# A helical minibinder on a YceI-like protein

The binder covers a short helix on the target and the loops at either end of it, and reaches toward a more distant loop. This surface mixes charged and polar side chains with an isoleucine, a methionine and a glycine that leaves the backbone exposed. The target is a lipid/polyisoprenoid-binding YceI-like domain-containing protein from Bacteroidota, and the sequence may represent just one domain of it.

Target sequence: MKKITLLLFACLLGGLHLHAQDKRLLVAEPNHSTIGFAIPIANLSKVTGKFTEYDLKIAWNENNPTQSTLEANIKVSSINTGISGRDKHLQSKMFFDAENHPNITFKSNKIEPKTGSKNEFVAYGAFTMRGVTKSVAIPFKYTGKSGKNTLGFSIRWSINRQVYGVGSEFKHTTMKEFLGNNVEIQIDFWTKKMKKK

Starting binder, 79 residues: MSEAQKVLVEILEDLAKDVKPINPEASKKILELLEKVKQSDDNQERKRYFLEALAIVRQYLPRNDNYRYAVQFYRSIPY

Folding the sequences together gives this model.
């Protein structure tokens, strides 16, 4: 009886050690993921858009999320607001200046859980947009999983576009505050295993 | 040219491509007007050439979302 009980404890501890070391490098699966945004217009409505070309990488340690990392590289030229002329306008030097600043990037240097939450976190790191880099704190949520490699995440975040010089000189001839300053970021993604390169 | 004017030229060049299968001569006229915009040093001349190009596009693509955006954008350019 003592030997059988000790063997059961050893199996449990061995199983716990395996889960504690489980870390996977994962990427957003493009058919079930969206990098979206919304901007207020004249305080009356919102215009929504998305970026359709990106690399969103997460190295997730389920048993110790603070050991995790999050990186994003978003191609500015993939912006899609549903109107091609507006997309050209947003890529110009007046806004994102895609010719000189083709990528929006984020790289985490620290991930912490939110106090009292199992599934809400903050990713601290460097965010670069239009050649301006700031230290930021991006809240995100782990929404669940399906198997080992399909993990769900969501990001709801607000960016002051003026901090990055995006559309800072844009003026509307009849409305002084036509374009809102706070861009609502709406990212929902699930993951797949990163292919070997 | 200002950055706003350069963007409007690019939008109208795309619209000229959309007009071409409908009326190639109208498309050619739009592109000629855009060349006059690029060569002009007078913003009131540029404004007139833009308006003339938009009027041609309107004849063929009045409900096109890119045309409607171009009209609104034209009105927003400071001179």
């Amino acid at each position: 009886m003592k030997k059988i009980t000790l063997l059961l404890f050893a199996c449990l501890l061995g199983g716990l050690h395996l889960h504690a070391q489980d870390k996977r490098l994962l990427v957003a699966e493009p058919n079930h993921s969206t990098i979206g945004f919304a901007i207020p217009i004249a305080n009356l409505s919102k215009v929504t858009g998305k970026f359709t070309e990106y690399d969103l990488k997460i190295a997730w340690n389920e048993n110790n999320p603070t050991q995790s990392t999050l990186e994003a590289n978003i191609k500015v030229s993939s912006i899609n607001t549903g109107i091609s002329g507006r997309d050209k306008h947003l890529q110009s030097k007046m806004f994102f200046d895609a010719e000189n600043h083709p990528n929006i990037t984020f790289k985490s240097n620290k991930i912490e859980p939110k106090t009292g939450s199992k599934n809400e976190f903050v990713a601290y790191g460097a965010f670069t947009m239009r050649g301006v880099t700031k230290s930021v704190a991006i809240p995100f949520k782990y929404t669940g999983k399906s198997g080992k490699n399909t993990l769900g995440f969501s990001i709801r975040w607000s960016i002051n576009r003026q901090v990055y010089g995006v559309g800072s000189e844009f003026k509307h001839t009849t409305m002084k505050e036509f374009l809102g300053n706070n861009v609502e970021i709406q990212i929902d993604f699930w993951t797949k295993k990163m292919k070997k390169k | 040219m200002s950055e706003a004017q350069k963007v409007l030229v690019e939008i109208l060049e795309d619209l000229a491509k959309d007009v071409k299968p409908i009326n190639p001569e109208a498309s050619k006229k739009i592109l000629e007007l855009l060349e006059k915009v690029k060569q002009s040093d007078d913003n009131q001349e540029r404004k007139r050439y833009f308006l003339e190009a938009l009027a041609i596009v309107r004849q063929y693509l009045p409900r096109n979302d890119n045309y409607r955006y171009a009209v609104q954008f034209y009105r927003s350019i400071p001179y």

All structures and binding outcomes here come from computation, not measurement.

The binder meets the target with helices 1 and 4, while helices 2 and 3 make no lasting contact. Each step makes one or more replacements in the reference, the best design so far, and is compared with it. The starting binder is the first reference.

## Around the target's Ile83 and His89

Step 1 is Asp65Pro, in binder helix 4, where the aspartate grazes target Ile83. Predicted affinity is about the same, and the reference stays. Proline grazes Ile83 too, so this light contact seems not to depend on a negative charge.

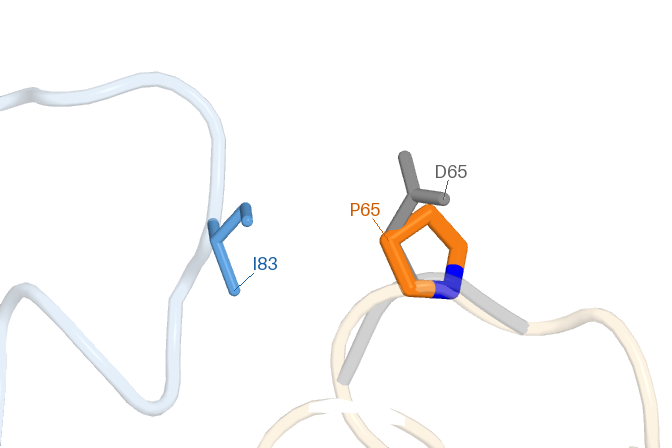
Asp65Pro beside target Ile83, with the old side chain gray, the new one orange and target residues blue. Only one of the repeated predictions is pictured each time, with dashes for its possible hydrogen bonds; the text goes by what most predictions agree on, which may be fewer bonds.

Step 2 combines Glu10Gln + Phe73Lys. In helix 1, Glu10 only brushes target Lys88, while in helix 4, Phe73 rests against target His89. The variant is expected to be a much weaker binder. It cannot be placed on the target with confidence, so its contacts are unknown. A flexible, charged lysine may be a poor substitute for a ring against histidine, but losing the acid near Lys88 could also contribute.

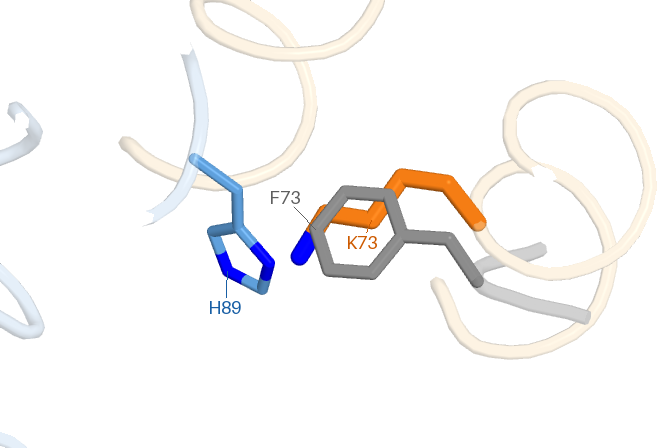
Phe73Lys with target His89.

Step 3 makes Glu10Asp + Phe73Asp + Arg75Asn, at the same two positions and at Arg75, a helix 4 residue that just reaches target Thr173. This design comes out behind in the prediction, again without a reliable pose. Both charges have now been tried in place of Phe73, which suggests that His89 prefers an uncharged ring there, although the accompanying replacements prevent a firm conclusion.

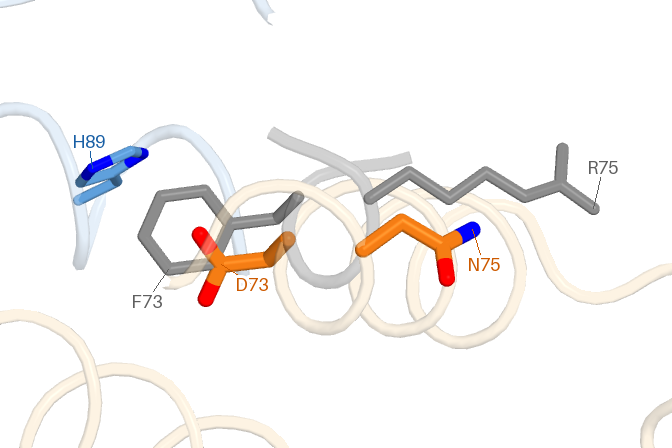
Phe73Asp and Arg75Asn, shown with target His89.

In step 4, Arg58Lys changes a helix 3 residue with no lasting target contact. The prediction hardly moves, and Arg58 stays. Lysine makes no steady contact either, and it preserves the positive charge, so the target probably sees little difference.

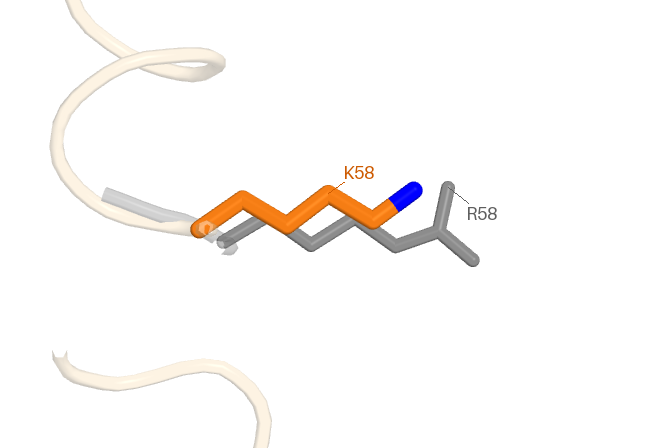
Arg58Lys, with no target residue near enough to draw.

Step 5 pairs Glu3Trp + Ser76Thr. Glu3, early in helix 1, lies against target Lys93 and Met94, and Ser76 in helix 4 skims target Thr173. Predicted affinity falls, and the binding arrangement becomes uncertain. Tryptophan may crowd this target loop, and it removes a negative charge near a lysine, but the step does not separate that from the effect of the threonine.

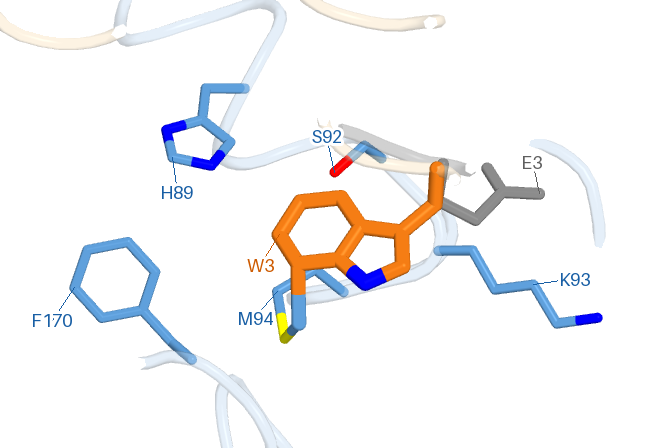
Glu3Trp with target His89, Ser92, Lys93, Met94 and Phe170.

## The target's Lys88 and its surroundings

Step 6 tests Asp14Tyr. This helix 1 aspartate forms a salt bridge, a close pairing of opposite charges, with target Lys88. The variant is predicted to bind far more weakly, and no dependable pose emerges. Because the replacement stands alone, the loss belongs to position 14. The likely reason is that neutral tyrosine cannot supply the charge that pairs with the lysine, and its bulk may add to the cost.

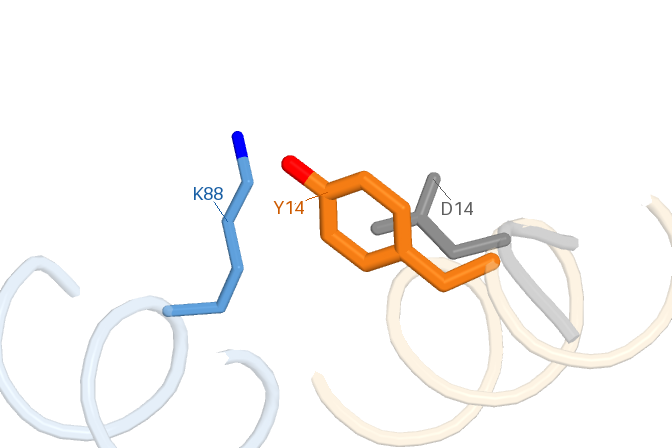
Asp14Tyr with target Lys88.

Step 7 is Arg75Met, at the binder's marginal contact with target Thr173. The two designs come out level in the prediction, so arginine remains. Methionine touches Thr173 just as lightly, suggesting that the positive charge contributes little at this edge.

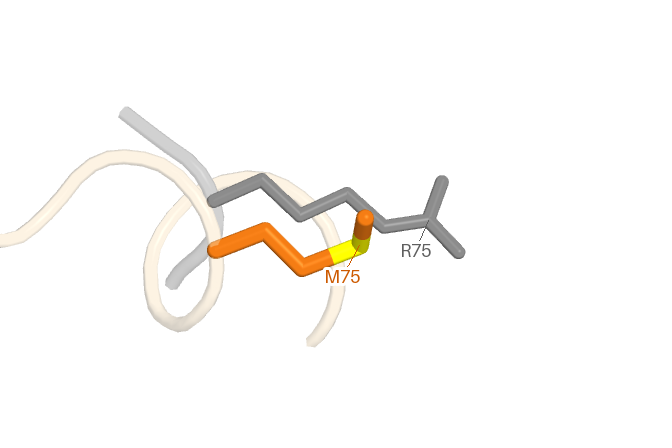
Arg75Met, with no target residue close enough to be shown.

Step 8 joins Ile11Thr + Asp14Leu in helix 1. Ile11 sits over target Gly85, and Asp14 pairs with target Lys88. Predicted affinity falls sharply, leaving no trustworthy contacts to inspect. Leucine cannot form the salt bridge, which may be explanation enough. The smaller, more polar threonine might also cover the glycine less well, but its share is unknown.

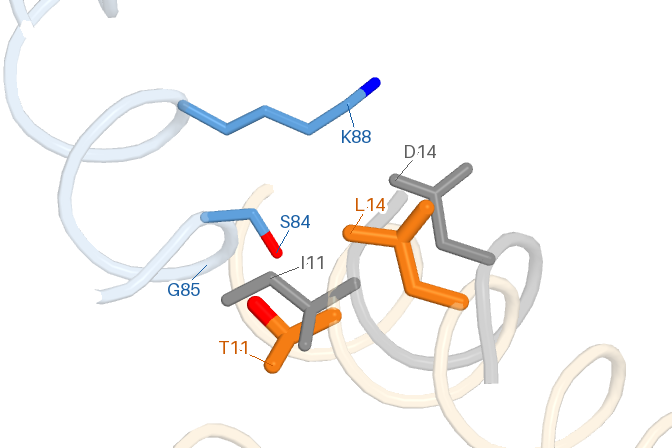
Asp14Leu and Ile11Thr with target Ser84, Gly85 and Lys88.

Step 9 brings together Asp14Pro + Tyr69Val + Arg75Lys. Asp14 holds the salt bridge and Arg75 skims target Thr173. Tyr69, in helix 4, nestles against target Ile83, Gly85, Arg86 and His89, and also hydrogen-bonds to His89. The combination is computed to be strongly unfavorable, with no convincing pose. Proline removes the charge and probably disrupts helix 1, since it lacks a backbone NH. Valine has neither the reach nor the hydroxyl of tyrosine. Either replacement could account for the result.

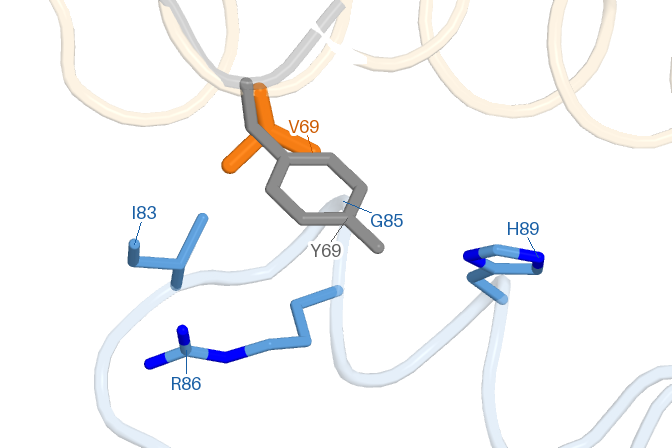
Tyr69Val laid onto the earlier design's pose, with target Ile83, Gly85, Arg86 and His89.

## The start of the target helix

Step 10 makes Asn66Ser in helix 4. The asparagine hydrogen-bonds to target Ser84 and to the backbone of Gly85. The variant is expected to be a stronger binder and becomes the reference. Serine keeps the same hydrogen bonds with a shorter side chain, and binder Glu10 and Ile11 now both pack against target Lys88. A plausible reading is that the smaller residue lets the binder settle closer, so that a change in helix 4 improves the fit of helix 1.

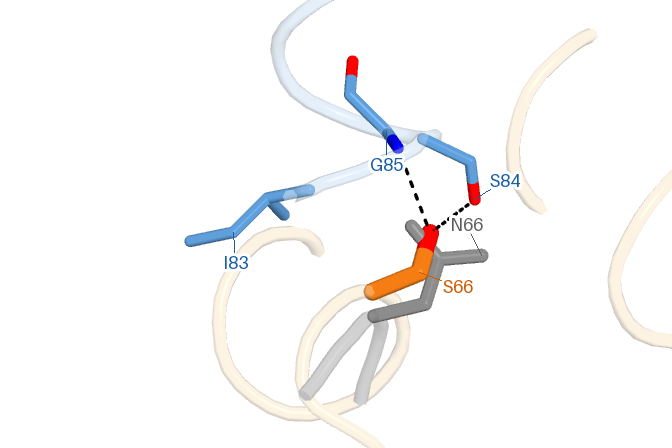
Asn66Ser with target Ile83, Ser84 and Gly85.

Step 11 applies Asp65Pro + Ser76Thr. In the current reference, Asp65 lies against target Ile83, and Ser76 grazes target Thr173. Predicted affinity rises, and both replacements carry forward. Pro65 keeps the contact with Ile83, while Thr76 lightly touches target Lys171 as well as Thr173. Proline offers the isoleucine a nonpolar ring and often suits the start of a helix. It made no real difference in step 1, however, so the gain may come from the threonine, from the pair, or from the new setting created by Ser66.

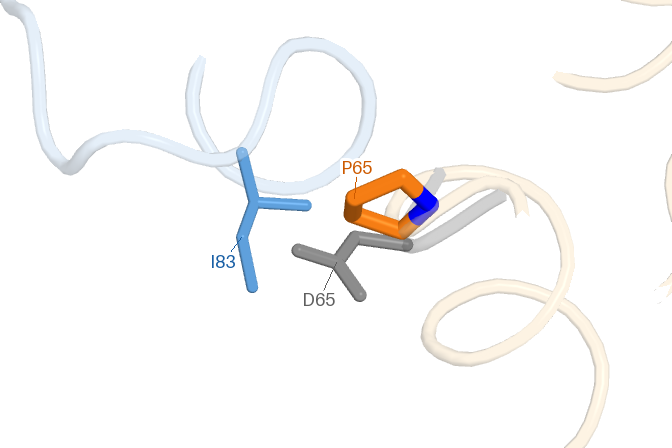
Asp65Pro with target Ile83.

Step 12 moves to helices 2 and 3 with Lys29Arg + Arg46Ile, where neither original residue has a steady target contact. The pair is computed to be roughly neutral and is not kept. The new side chains also stay clear of the interface, which fits the lack of change.

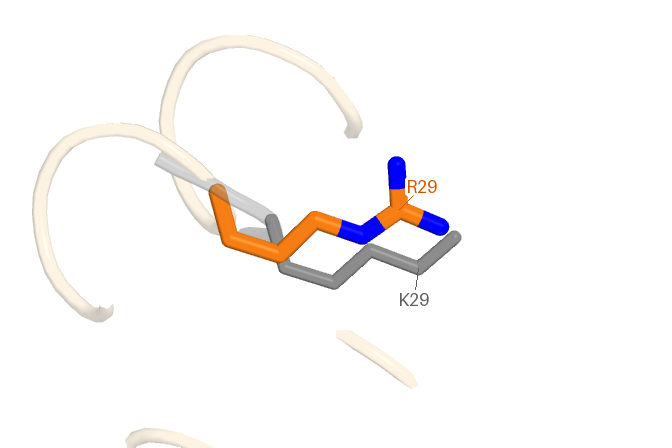
Lys29Arg, with no target residue within drawing range.

Step 13 introduces Glu10Asp + Ser66Tyr + Arg75Leu. Glu10 leans on target Lys88, Ser66 hydrogen-bonds to target Ser84 and the Gly85 backbone, and Arg75 brushes target Thr173. The design comes out far behind in the prediction, and its placement is unresolved. Tyrosine is probably too large for a site where serine outperforms asparagine. Shortening Glu10 could also cost packing against the lysine, so the loss cannot be assigned to position 66 alone.

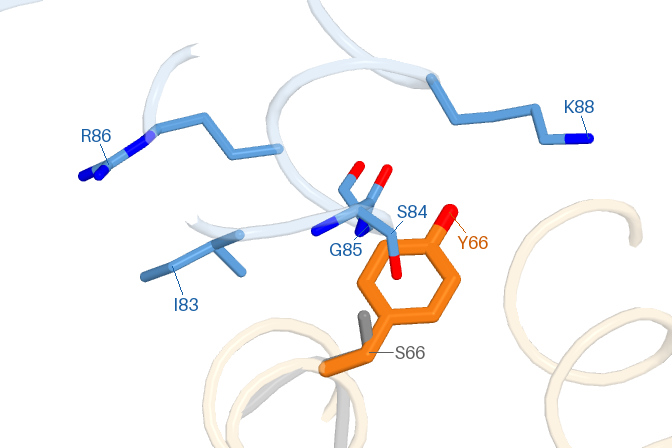
Ser66Tyr laid onto the earlier design's pose, with target Ile83, Ser84, Gly85, Arg86 and Lys88.

Step 14 is Tyr69Trp. The tyrosine fits among target Ile83, Gly85, Arg86 and His89 and hydrogen-bonds to the histidine. With this replacement alone, the binder is predicted to bind much more weakly, and no pose can be trusted. Being aromatic is apparently not enough. Tryptophan is wider and lacks the hydroxyl, so the site probably depends on tyrosine's shape, its hydrogen bond, or both.

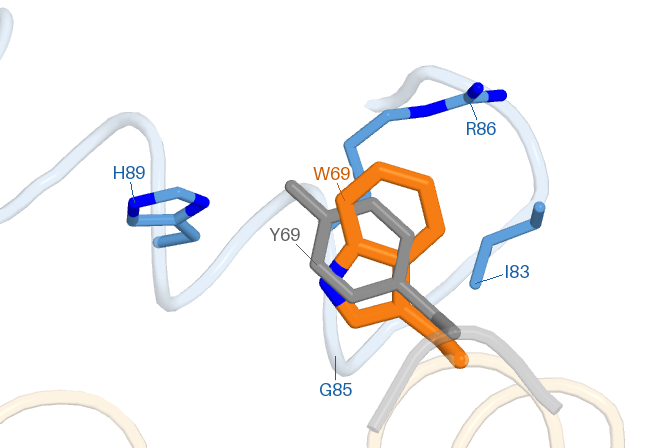
Tyr69Trp with target Ile83, Gly85, Arg86 and His89.

## Behind and beside the contact face

Step 15 combines Arg46Ile + Phe50Leu, both in helix 3 and without steady target contacts. The pair is computed to be unfavorable. Neither new residue engages the target, so the contacts offer no explanation. An effect on the binder's own packing is possible.

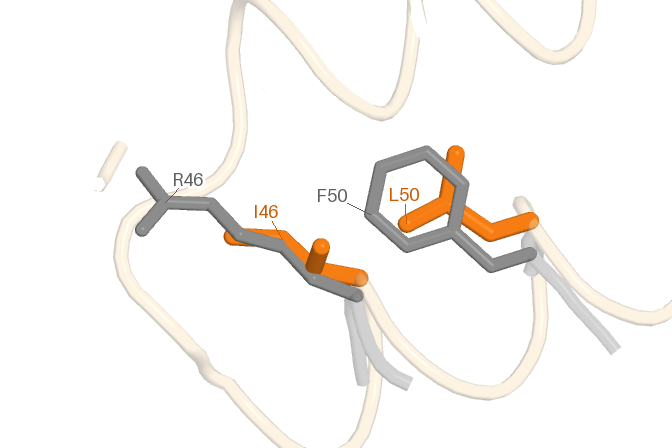
Arg46Ile and Phe50Leu, with no target residue near enough to draw.

Step 16 makes Phe50Leu + Gln72Ser + Tyr79Phe, in helix 3, helix 4 and the binder's tail, respectively. None of the original residues has a lasting contact with the target. This design is predicted to bind more tightly and becomes the reference, with all three replacements kept. The new residues make no steady contacts either, so any benefit is presumably indirect. Leu50 appears in both this gain and the preceding loss, a reminder that a combined result says little about each member.

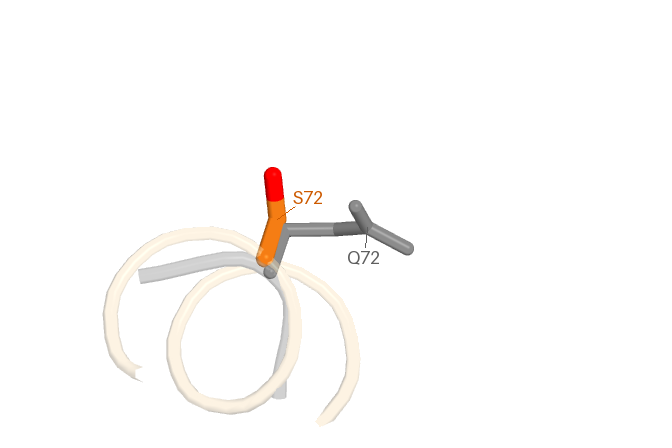
Gln72Ser, with no target residue close enough to be shown.

## Helix 1 along the target's His89 and Lys93

Step 17 tries Val7Ile + Asp14Ala + Arg75Ser. Val7 packs against target His89, Asp14 forms the salt bridge with target Lys88, and Arg75 lightly touches target Thr173. Predicted affinity falls steeply, and the complex has no reliable arrangement. Even a small, helix-friendly alanine accompanies a large loss at position 14, which points to the missing charge as the common cause. Any effect of the larger isoleucine is hidden.

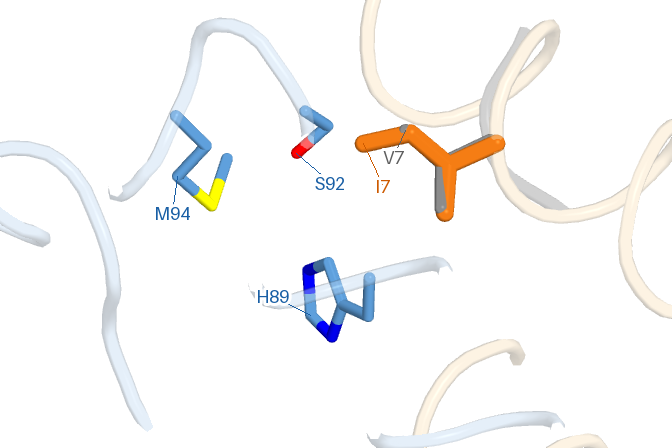
Val7Ile with target His89, Ser92 and Met94.

Step 18 is Glu3Met + Val7Ile + Tyr69Trp. Glu3 rests on target Lys93 and Val7 on target His89, while Tyr69 packs along Ile83, Gly85, Arg86 and His89 and hydrogen-bonds to the last of these. The variant is expected to be a far weaker binder, and its pose is in doubt. Tyr69Trp caused a large predicted loss by itself, so it probably suffices here. The helix 1 replacements do not rescue it.

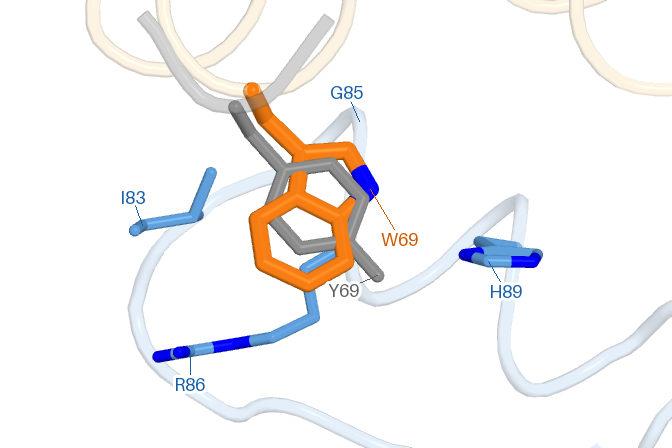
Tyr69Trp with target Ile83, Gly85, Arg86 and His89.

## The full interface and what it asks of a binder

The best design is the reference from step 16, carrying Phe50Leu + Asp65Pro + Asn66Ser + Gln72Ser + Ser76Thr + Tyr79Phe. It comes out far ahead of the starting binder in the prediction, and its modelled interface is confident.

Final binder: MSEAQKVLVEILEDLAKDVKPINPEASKKILELLEKVKQSDDNQERKRYLLEALAIVRQYLPRNPSYRYAVSFYRTIPF

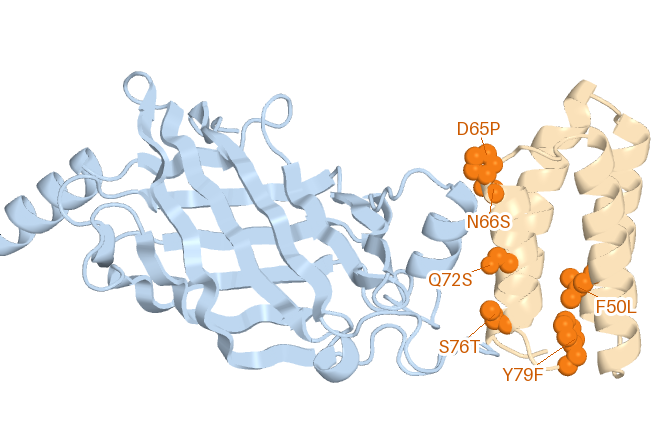
The whole final complex, with the target pale blue, the binder pale orange and side chains that differ from the start as orange spheres.

The predictions favor a binder that fits closely around the target's short helix. The clearest preferences, each supported by a single replacement, are aspartate at binder position 14 to pair with target Lys88, tyrosine at 69 to pack along the helix and hydrogen-bond to His89, and a small polar serine at 66 to reach Ser84 and the Gly85 backbone.

Around these, the favored design uses nonpolar side chains: Ala4 on target Met94, Val7 on His89, Ile11 on Gly85 and Lys88, Pro65 on Ile83, and Phe73 on His89 and Met94. Binder Glu3 and Glu10 lie against target Lys93 and Lys88, respectively. The evidence for these residues is less direct, and Ala4 is never varied. Position 75, at the edge, accepts methionine about as well as arginine.

The predictions argue most strongly against removing the acid at 14 or substituting tryptophan for tyrosine at 69. More tentatively, they discourage valine at 69, bulky rings at 3 or 66, and a charge at 73.